The target is the eukaryotic Sm protein F.

Target sequence: MSIPVNPKPFLNNLTGKTVVVKLKWGMEYKGFLVSVDSYMNLQLANTEEYIDGQFTGSLGEILIRCNNVLYLRGVPEDEEIEDAERD

Starting nanobody sequence: EVQLVESGGRLVRTGGSLRLSCAASGFTSSIKVMGWFRQAPGKEREVVAAIRTGSGIAWHADFVKGRFTISRDNAKNTVYLQMNSLKPEDTAVYYCAAAESLTGFDEDDFDYWGQGTQVTVSS

Computed backbone of the complex, before any changes:
């Protein structure tokens, strides 16, 4: 993944979508990107934590300070749908 | 209103072992992470290890893996750092720190700090 020259438009395009944020410390957070502030800090909702590929907990709403982020990516649209449409 | 008090720092020989303790008091219910930092003379303070107060999941910096182990006593709001196979480069002031946020182990993520305890490793 390349780092954009101006990361703000890239992050704004992901606002409102499900993302995965990998931290420098090994944790991954999958959640809905609610907002990105002017310092590029990330607010996530419905957040799930994964460590070494294993689910370790649901965290609800969290704030991730930009200095902890190793990378972030969007997820494919079919992975974003946590759809309870069954039955 | 959260107070952290470290203890256990002292002079030890190379190859020796030492256990540091950090007791938390005050409004500790909001604390999600406790950790150990160290600062050697002329260097920036660096994270050594961190542990979550709820789950007990621990993280250790690569430069201490296999030698240092962070652990926690939930009943006493106390975190420990077991330090084995000590080297002269481990000489530093060791700080206990606590955070209300789960999502980072950088110095700026920690809200509360102890006064530090000196560890000196002689050759």
């Amino acid at each position: 993944m390349s780092i954009p020259v101006n990361p703000k438009p890239f992050l704004n395009n992901l606002t409102g979508k499900t993302v995965v944020v990998k931290l420098k410390w090994g944790m991954e957070y999958k959640g809905f990107l609610v907002s990105v502030d002017s310092y590029m800090n990330l607010q996530l909702a419905n957040t799930e934590e994964y460590i070494d590929g294993q689910f370790t907990g649901s965290l609800g709403e969290i704030l991730i300070r930009c200095n902890n982020v190793l990378y972030l990516r969007g997820v494919p649209e079919d992975e974003e749908i946590e759809d309870a449409e069954r039955d | 209103e959260v107070q952290l008090v470290e203890s256990g720092g002292r002079l030890v020989r190379t190859g020796g072992s030492l256990r540091l303790s950090c007791a938390a008091s005050g409004f500790t219910s909001s604390i999600k992470v406790m950790g150990w930092f160290r600062q050697a003379p002329g260097k920036e303070r660096e994270v050594v290890a961190a542990i979550r107060t709820g789950s007990g999941i621990a993280w250790h910096a690569d430069f201490v893996k296999g030698r240092f182990t962070i652990s926690r006593d939930n009943a006493k709001n106390t975190v420990y750092l077991q330090m084995n196979s000590l080297k002269p480069e481990d000489t530093a002031v060791y700080y206990c720190a606590a955070a209300e946020s789960l999502t980072g182990f950088d110095e700026d993520d920690f809200d509360y700090w102890g006064q530090g305890t000196q560890v000196t490793v002689s050759s």

All structures and effects on binding described here are computed predictions, not measurements.

The first variant carries T103V in the binder's CDR3 loop (numbering is sequential along each chain), and it is predicted to strengthen binding. Threonine rests against target I62 and hydrogen-bonds to the backbone of target L63, while its own backbone bonds to target N68. Valine gives up those bonds but touches both Y29 and I62, so a nonpolar group seems to suit this patch. Nearby, the backbones of binder F105 and D106 now bond to N68, and D106 loses a bond to target N67. T103V is carried forward.

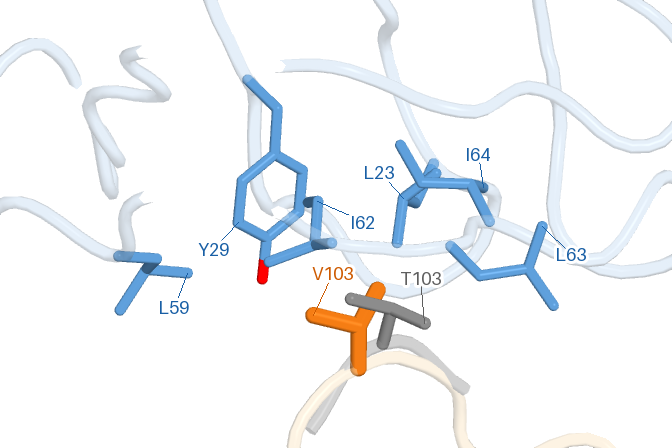
T103V among target Y29, I62 and L63, with the old side chain gray, the new one orange and target residues blue. Each close-up shows one of several predicted models, with close polar atoms joined by dashes; only those that persist from model to model count as bonds in the text.

Combining F105W/D108W in CDR3 weakens predicted binding. W105 keeps the phenylalanine's contacts with target W25 and M27, but W108 trades a salt bridge with target R65 for glancing contact with R65 and N67. The lost charge pair is a plausible cause, although the two replacements cannot be judged separately.

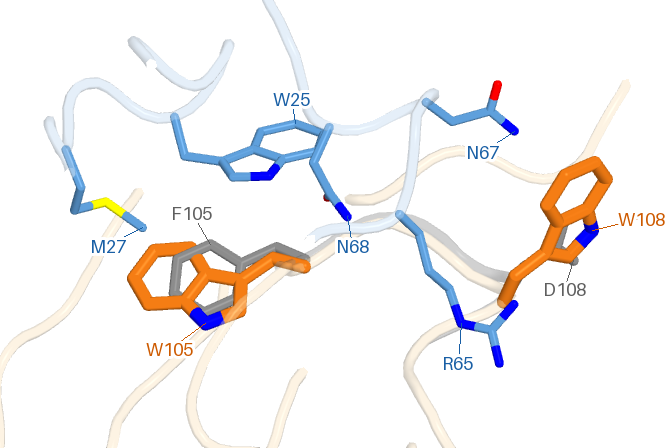
F105W/D108W beside target W25, M27, R65 and N67.

R52Y, in CDR2, is predicted to weaken binding greatly. Arginine forms a salt bridge with target E49 and a hydrogen bond to target Y29. The variant cannot be placed reliably on the target, perhaps because a neutral, rigid ring cannot stand in for a flexible positive side chain.

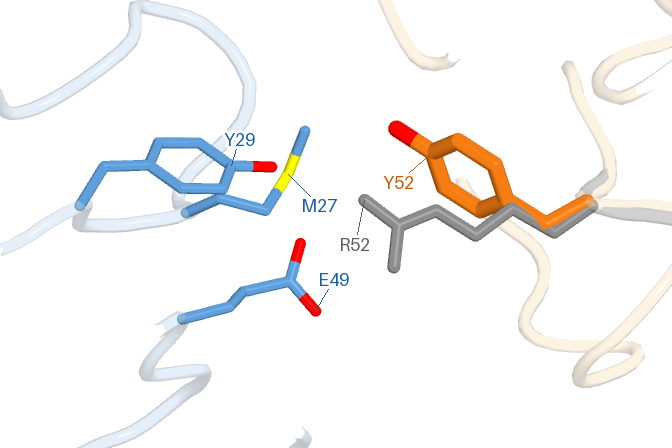
R52Y laid onto the earlier design's pose, near target M27, Y29 and E49.

With V103Y/D106E in CDR3, predicted binding stays about the same. Tyrosine keeps valine's contacts and adds target L59. Where D106 touches target N67 and bonds through its backbone to N68, the longer glutamate touches W25 and N67 and forms a salt bridge with target K24. Binder R52, however, loses its bond to Y29, so gains and losses may cancel. The best design so far still carries only T103V.

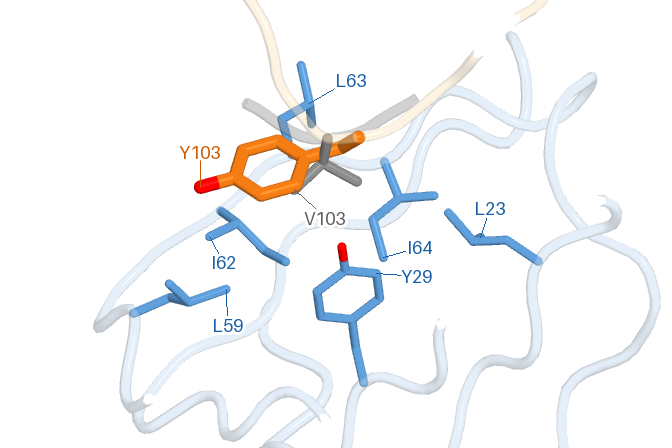
V103Y among target Y29, L59 and I62.

The CDR3 replacement G104K sharply weakens modelled binding. Glycine only grazes target W25 and N68, and the lysine variant has no dependable bound structure. There may be too little room for a long side chain, or the loop may need a backbone shape that glycine adopts easily.

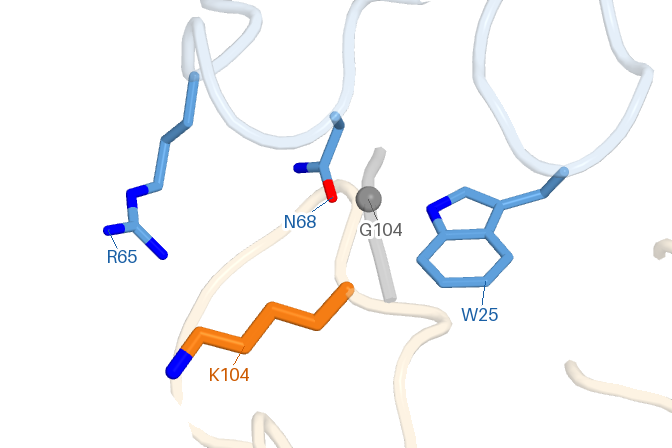
G104K near target W25, R65 and N68.

Much weaker binding is predicted for R52E/D108I, which alters CDR2 and CDR3. The original residues form salt bridges with target E49 and R65, respectively. The new contacts are uncertain, but chemistry suggests two problems: glutamate brings a negative charge toward E49, and isoleucine offers R65 no charge partner.

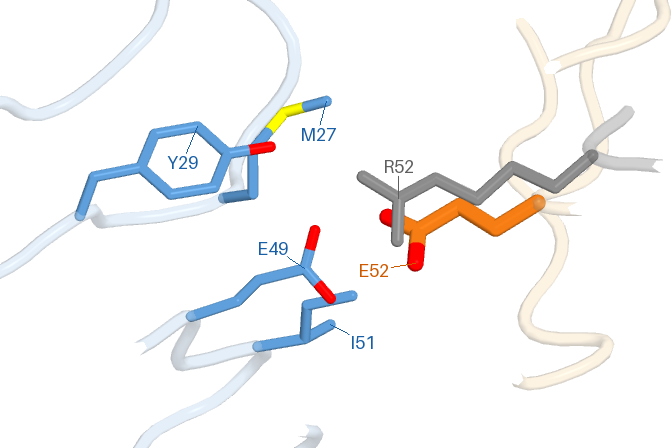
R52E near target M27, Y29, E49 and I51.

R52K in CDR2 leaves expected binding essentially unchanged. Lysine reproduces both the salt bridge with target E49 and the hydrogen bond to Y29. Set beside the tyrosine and glutamate variants, this suggests that the position needs a positive charge on a long side chain. The best design so far keeps its arginine.

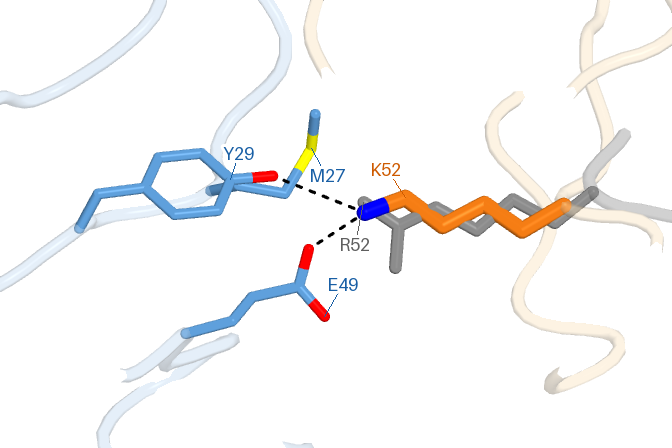
R52K beside target M27, Y29 and E49.

I57P/D109P puts a proline in both CDR2 and CDR3 and is predicted to weaken binding severely. I57 only brushes target I51, whereas D109 forms a salt bridge with target R65 and a hydrogen bond to N68. No trustworthy placement emerges for the variant. Proline cannot supply those polar contacts, and it may also distort either loop by restricting the backbone.

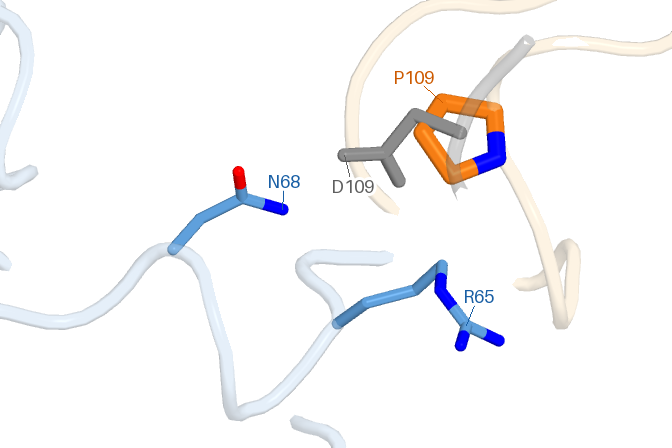
D109P laid onto the earlier design's pose, near target R65 and N68.

Computed binding becomes far weaker with R52Y/G54S in CDR2. G54 has no consistent contact with the target, and the variant's contacts cannot be established. R52Y alone fares similarly, so serine apparently does not make up for losing the charge pair with target E49.

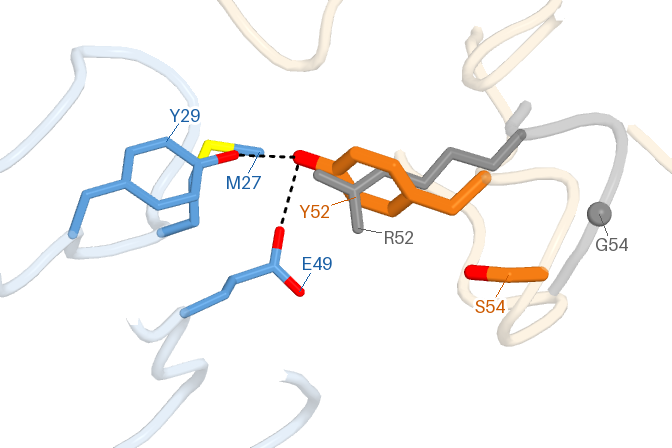
R52Y/G54S with target M27, Y29 and E49.

I57R/D106K, spanning CDR2 and CDR3, strengthens predicted binding. Arginine settles against target I51, which isoleucine hardly reaches. Lysine loses the aspartate's backbone bond to target N68 but lies along W25, N67 and N68. The broader contact of these long side chains may outweigh two apparent costs: K106 sits near the like charge of target K24, and binder R52 loses its bond to Y29. Neither replacement can take the credit alone, and both join T103V in the best design so far.

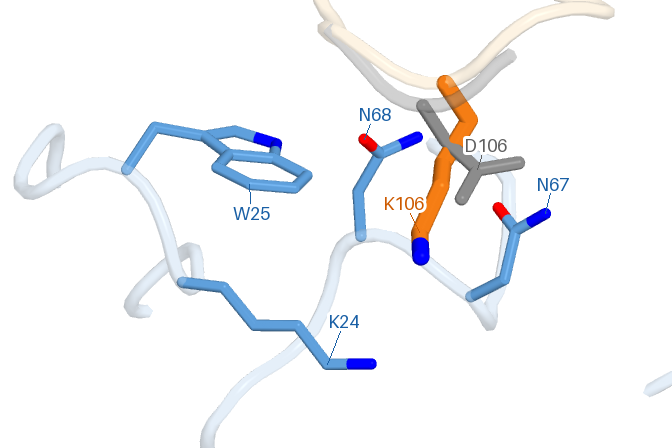
D106K beside target K24, W25, N67 and N68.

For V103F/F105S in CDR3, the prediction is a large weakening of binding. V103 contacts target Y29 and I62, and F105 covers target W25 and M27, but the variant's position on the target is unresolved. Serine removes a broad nonpolar surface, which is a likely cost, though the bulkier residue at 103 may contribute.

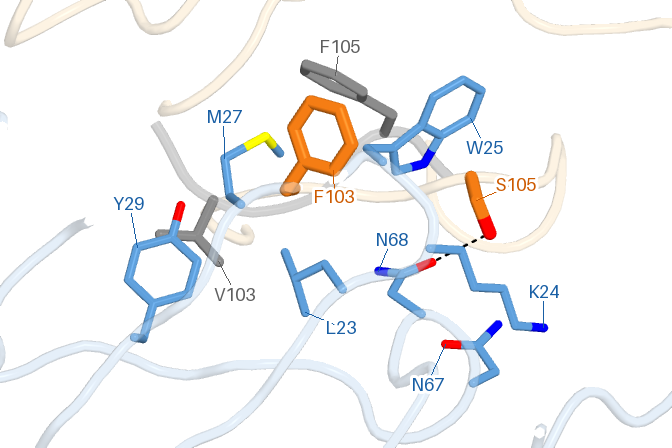
V103F/F105S near target W25, M27 and Y29.

The CDR3 pair S101R/F105N is also expected to weaken binding greatly. S101 has no stable target contact at this stage, and the variant yields no reliable complex. Small, polar asparagine is probably a poor substitute for a ring against target W25 and M27, but an effect of the added arginine cannot be excluded.

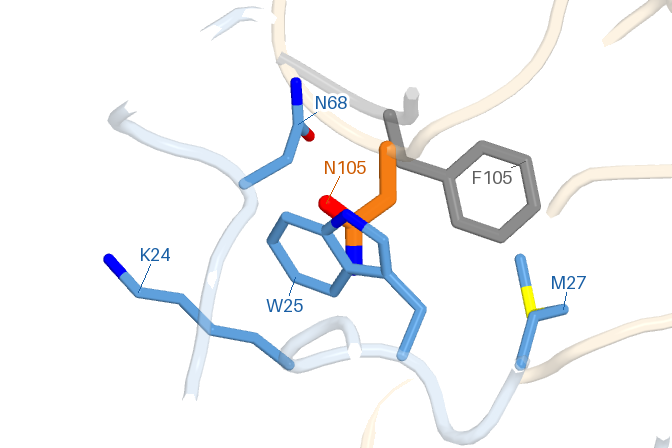
F105N laid onto the earlier design's pose, near target W25, M27 and N68.

F105L, alone in CDR3, weakens predicted binding by a wide margin. Leucine retains the contact with target W25 and the backbone bond to N68, but it loses M27. This single replacement suggests that being hydrophobic is not enough here: the position seems to need an aromatic ring broad enough to span both W25 and M27.

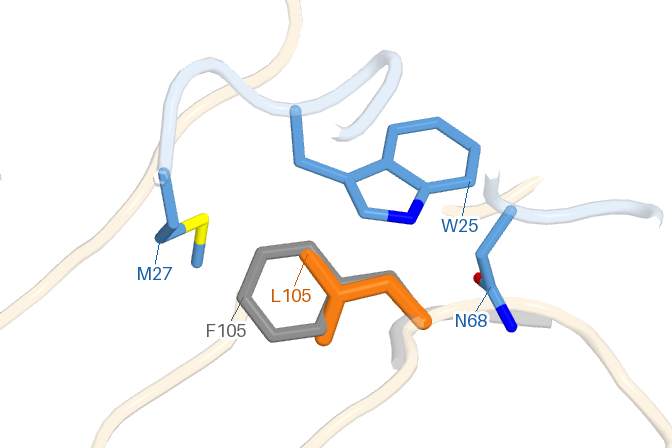
F105L beside target W25, M27 and N68.

G54S/L102H, in CDR2 and CDR3, makes little difference to modelled binding. Serine adds only a faint contact with target L59. Leucine 102 skims that same residue, whereas histidine lies against target L63 and R65. Elsewhere, binder K32 meets target I62, R52 regains its bond to Y29, and binder S101 forms a backbone-to-backbone hydrogen bond with L63. These added contacts do not explain the flat outcome, and the variant is set aside.

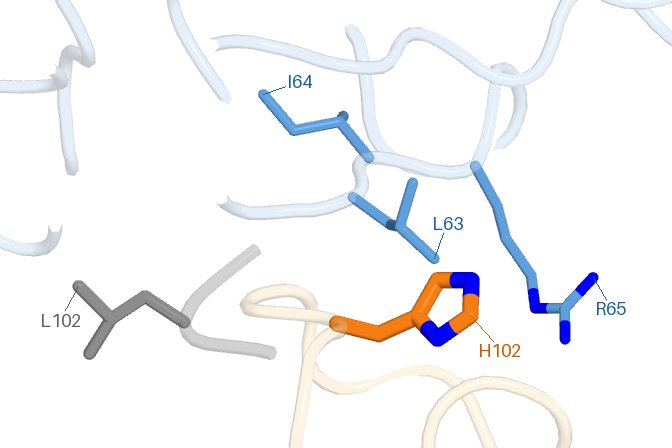
L102H near target L63, I64 and R65, with the old binder laid onto the new pose.

Binding is predicted to weaken steeply with V103Y/K106D in CDR3. Tyrosine again adds target L59 to valine's contacts. The return to aspartate restores a backbone bond to target N68 but gives up contact with W25, and binder W59 loses a hydrogen bond to the W25 backbone. Tyrosine is tolerated earlier alongside E106, which does touch W25, so the shorter residue at 106 is the likelier cause, although this variant does not isolate it.

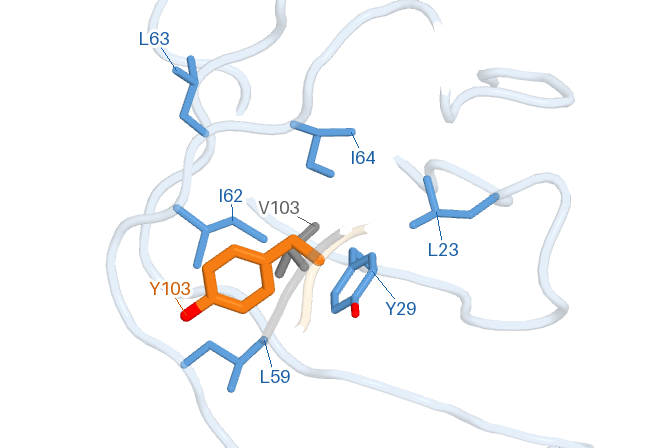
V103Y with target Y29, L59 and I62.

L102H/D108E in CDR3 is predicted to strengthen binding. Histidine exchanges leucine's marginal contact with target L59 for a place against L63. In the best design so far, D108 only just reaches target R65, whereas glutamate, one carbon longer, rests against it and hydrogen-bonds to N67. Binder K32 and S55 gain contacts with target I62 and T56, respectively, and R52 recovers its bond to Y29. Meanwhile, target W25 loses its contact with binder V47 and its backbone bond to binder W59. Since L102H is neutral when paired with G54S, the glutamate's reach may make the difference, alone or together with histidine. Both replacements are kept.

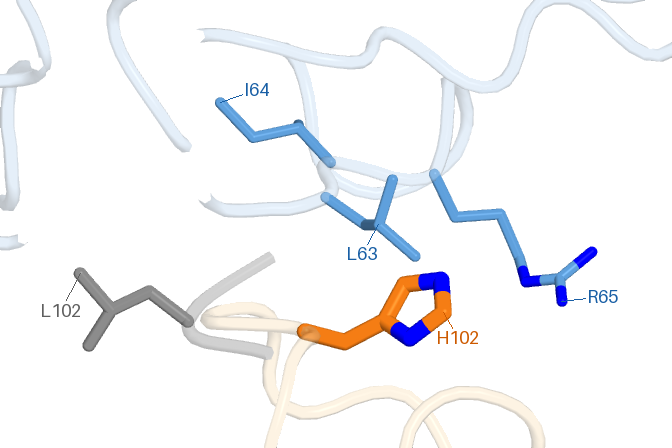
L102H beside target L63, I64 and R65, with the old binder superimposed on the new pose.

The best design overall carries I57R/L102H/T103V/D106K/D108E. Its interface is modelled with confidence, and it is predicted to bind far more strongly than the starting nanobody.

Final sequence: EVQLVESGGRLVRTGGSLRLSCAASGFTSSIKVMGWFRQAPGKEREVVAAIRTGSGRAWHADFVKGRFTISRDNAKNTVYLQMNSLKPEDTAVYYCAAAESHVGFKEEDFDYWGQGTQVTVSS

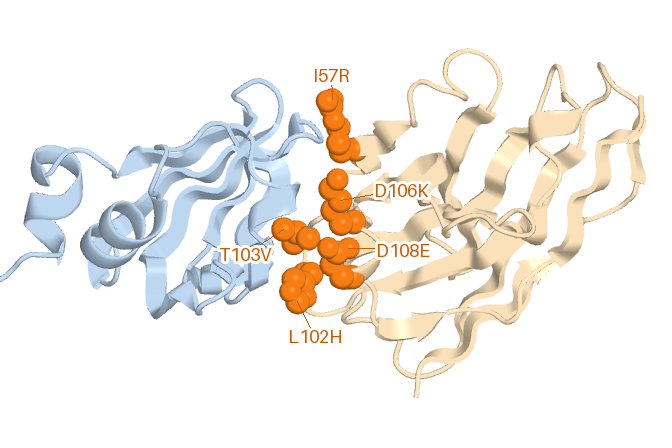
The whole final complex, with the target pale blue, the binder pale orange and the side chains that differ from the start as orange spheres.

Against this target, the predictions favor a nonpolar center in CDR3. Binder position 105 is best served by phenylalanine, spanning target W25 and M27. Valine at 103 fits against target Y29, I62 and I64, with no demonstrated gain from a larger ring, and glycine is best retained at 104. In the final model, the backbones of binder S101 and V103 pair with that of target L63, while H102 rests against the same residue.

Around that center, the predictions favor charged side chains, most of them long. Binder position 52 needs arginine or lysine facing target E49, and binder E108 and D109 engage target R65, N67 and N68. Binder R57 and K106, favored as a pair, reach target I51 and W25, respectively, and their length may matter more than their charge.

The changes to avoid are removing the positive charge at 52, putting lysine at 104, and placing a smaller, nonaromatic residue at 105. Evidence from paired replacements also argues, less firmly, against bulky nonpolar residues at 108, prolines at 57 and 109, and a return to aspartate at 106.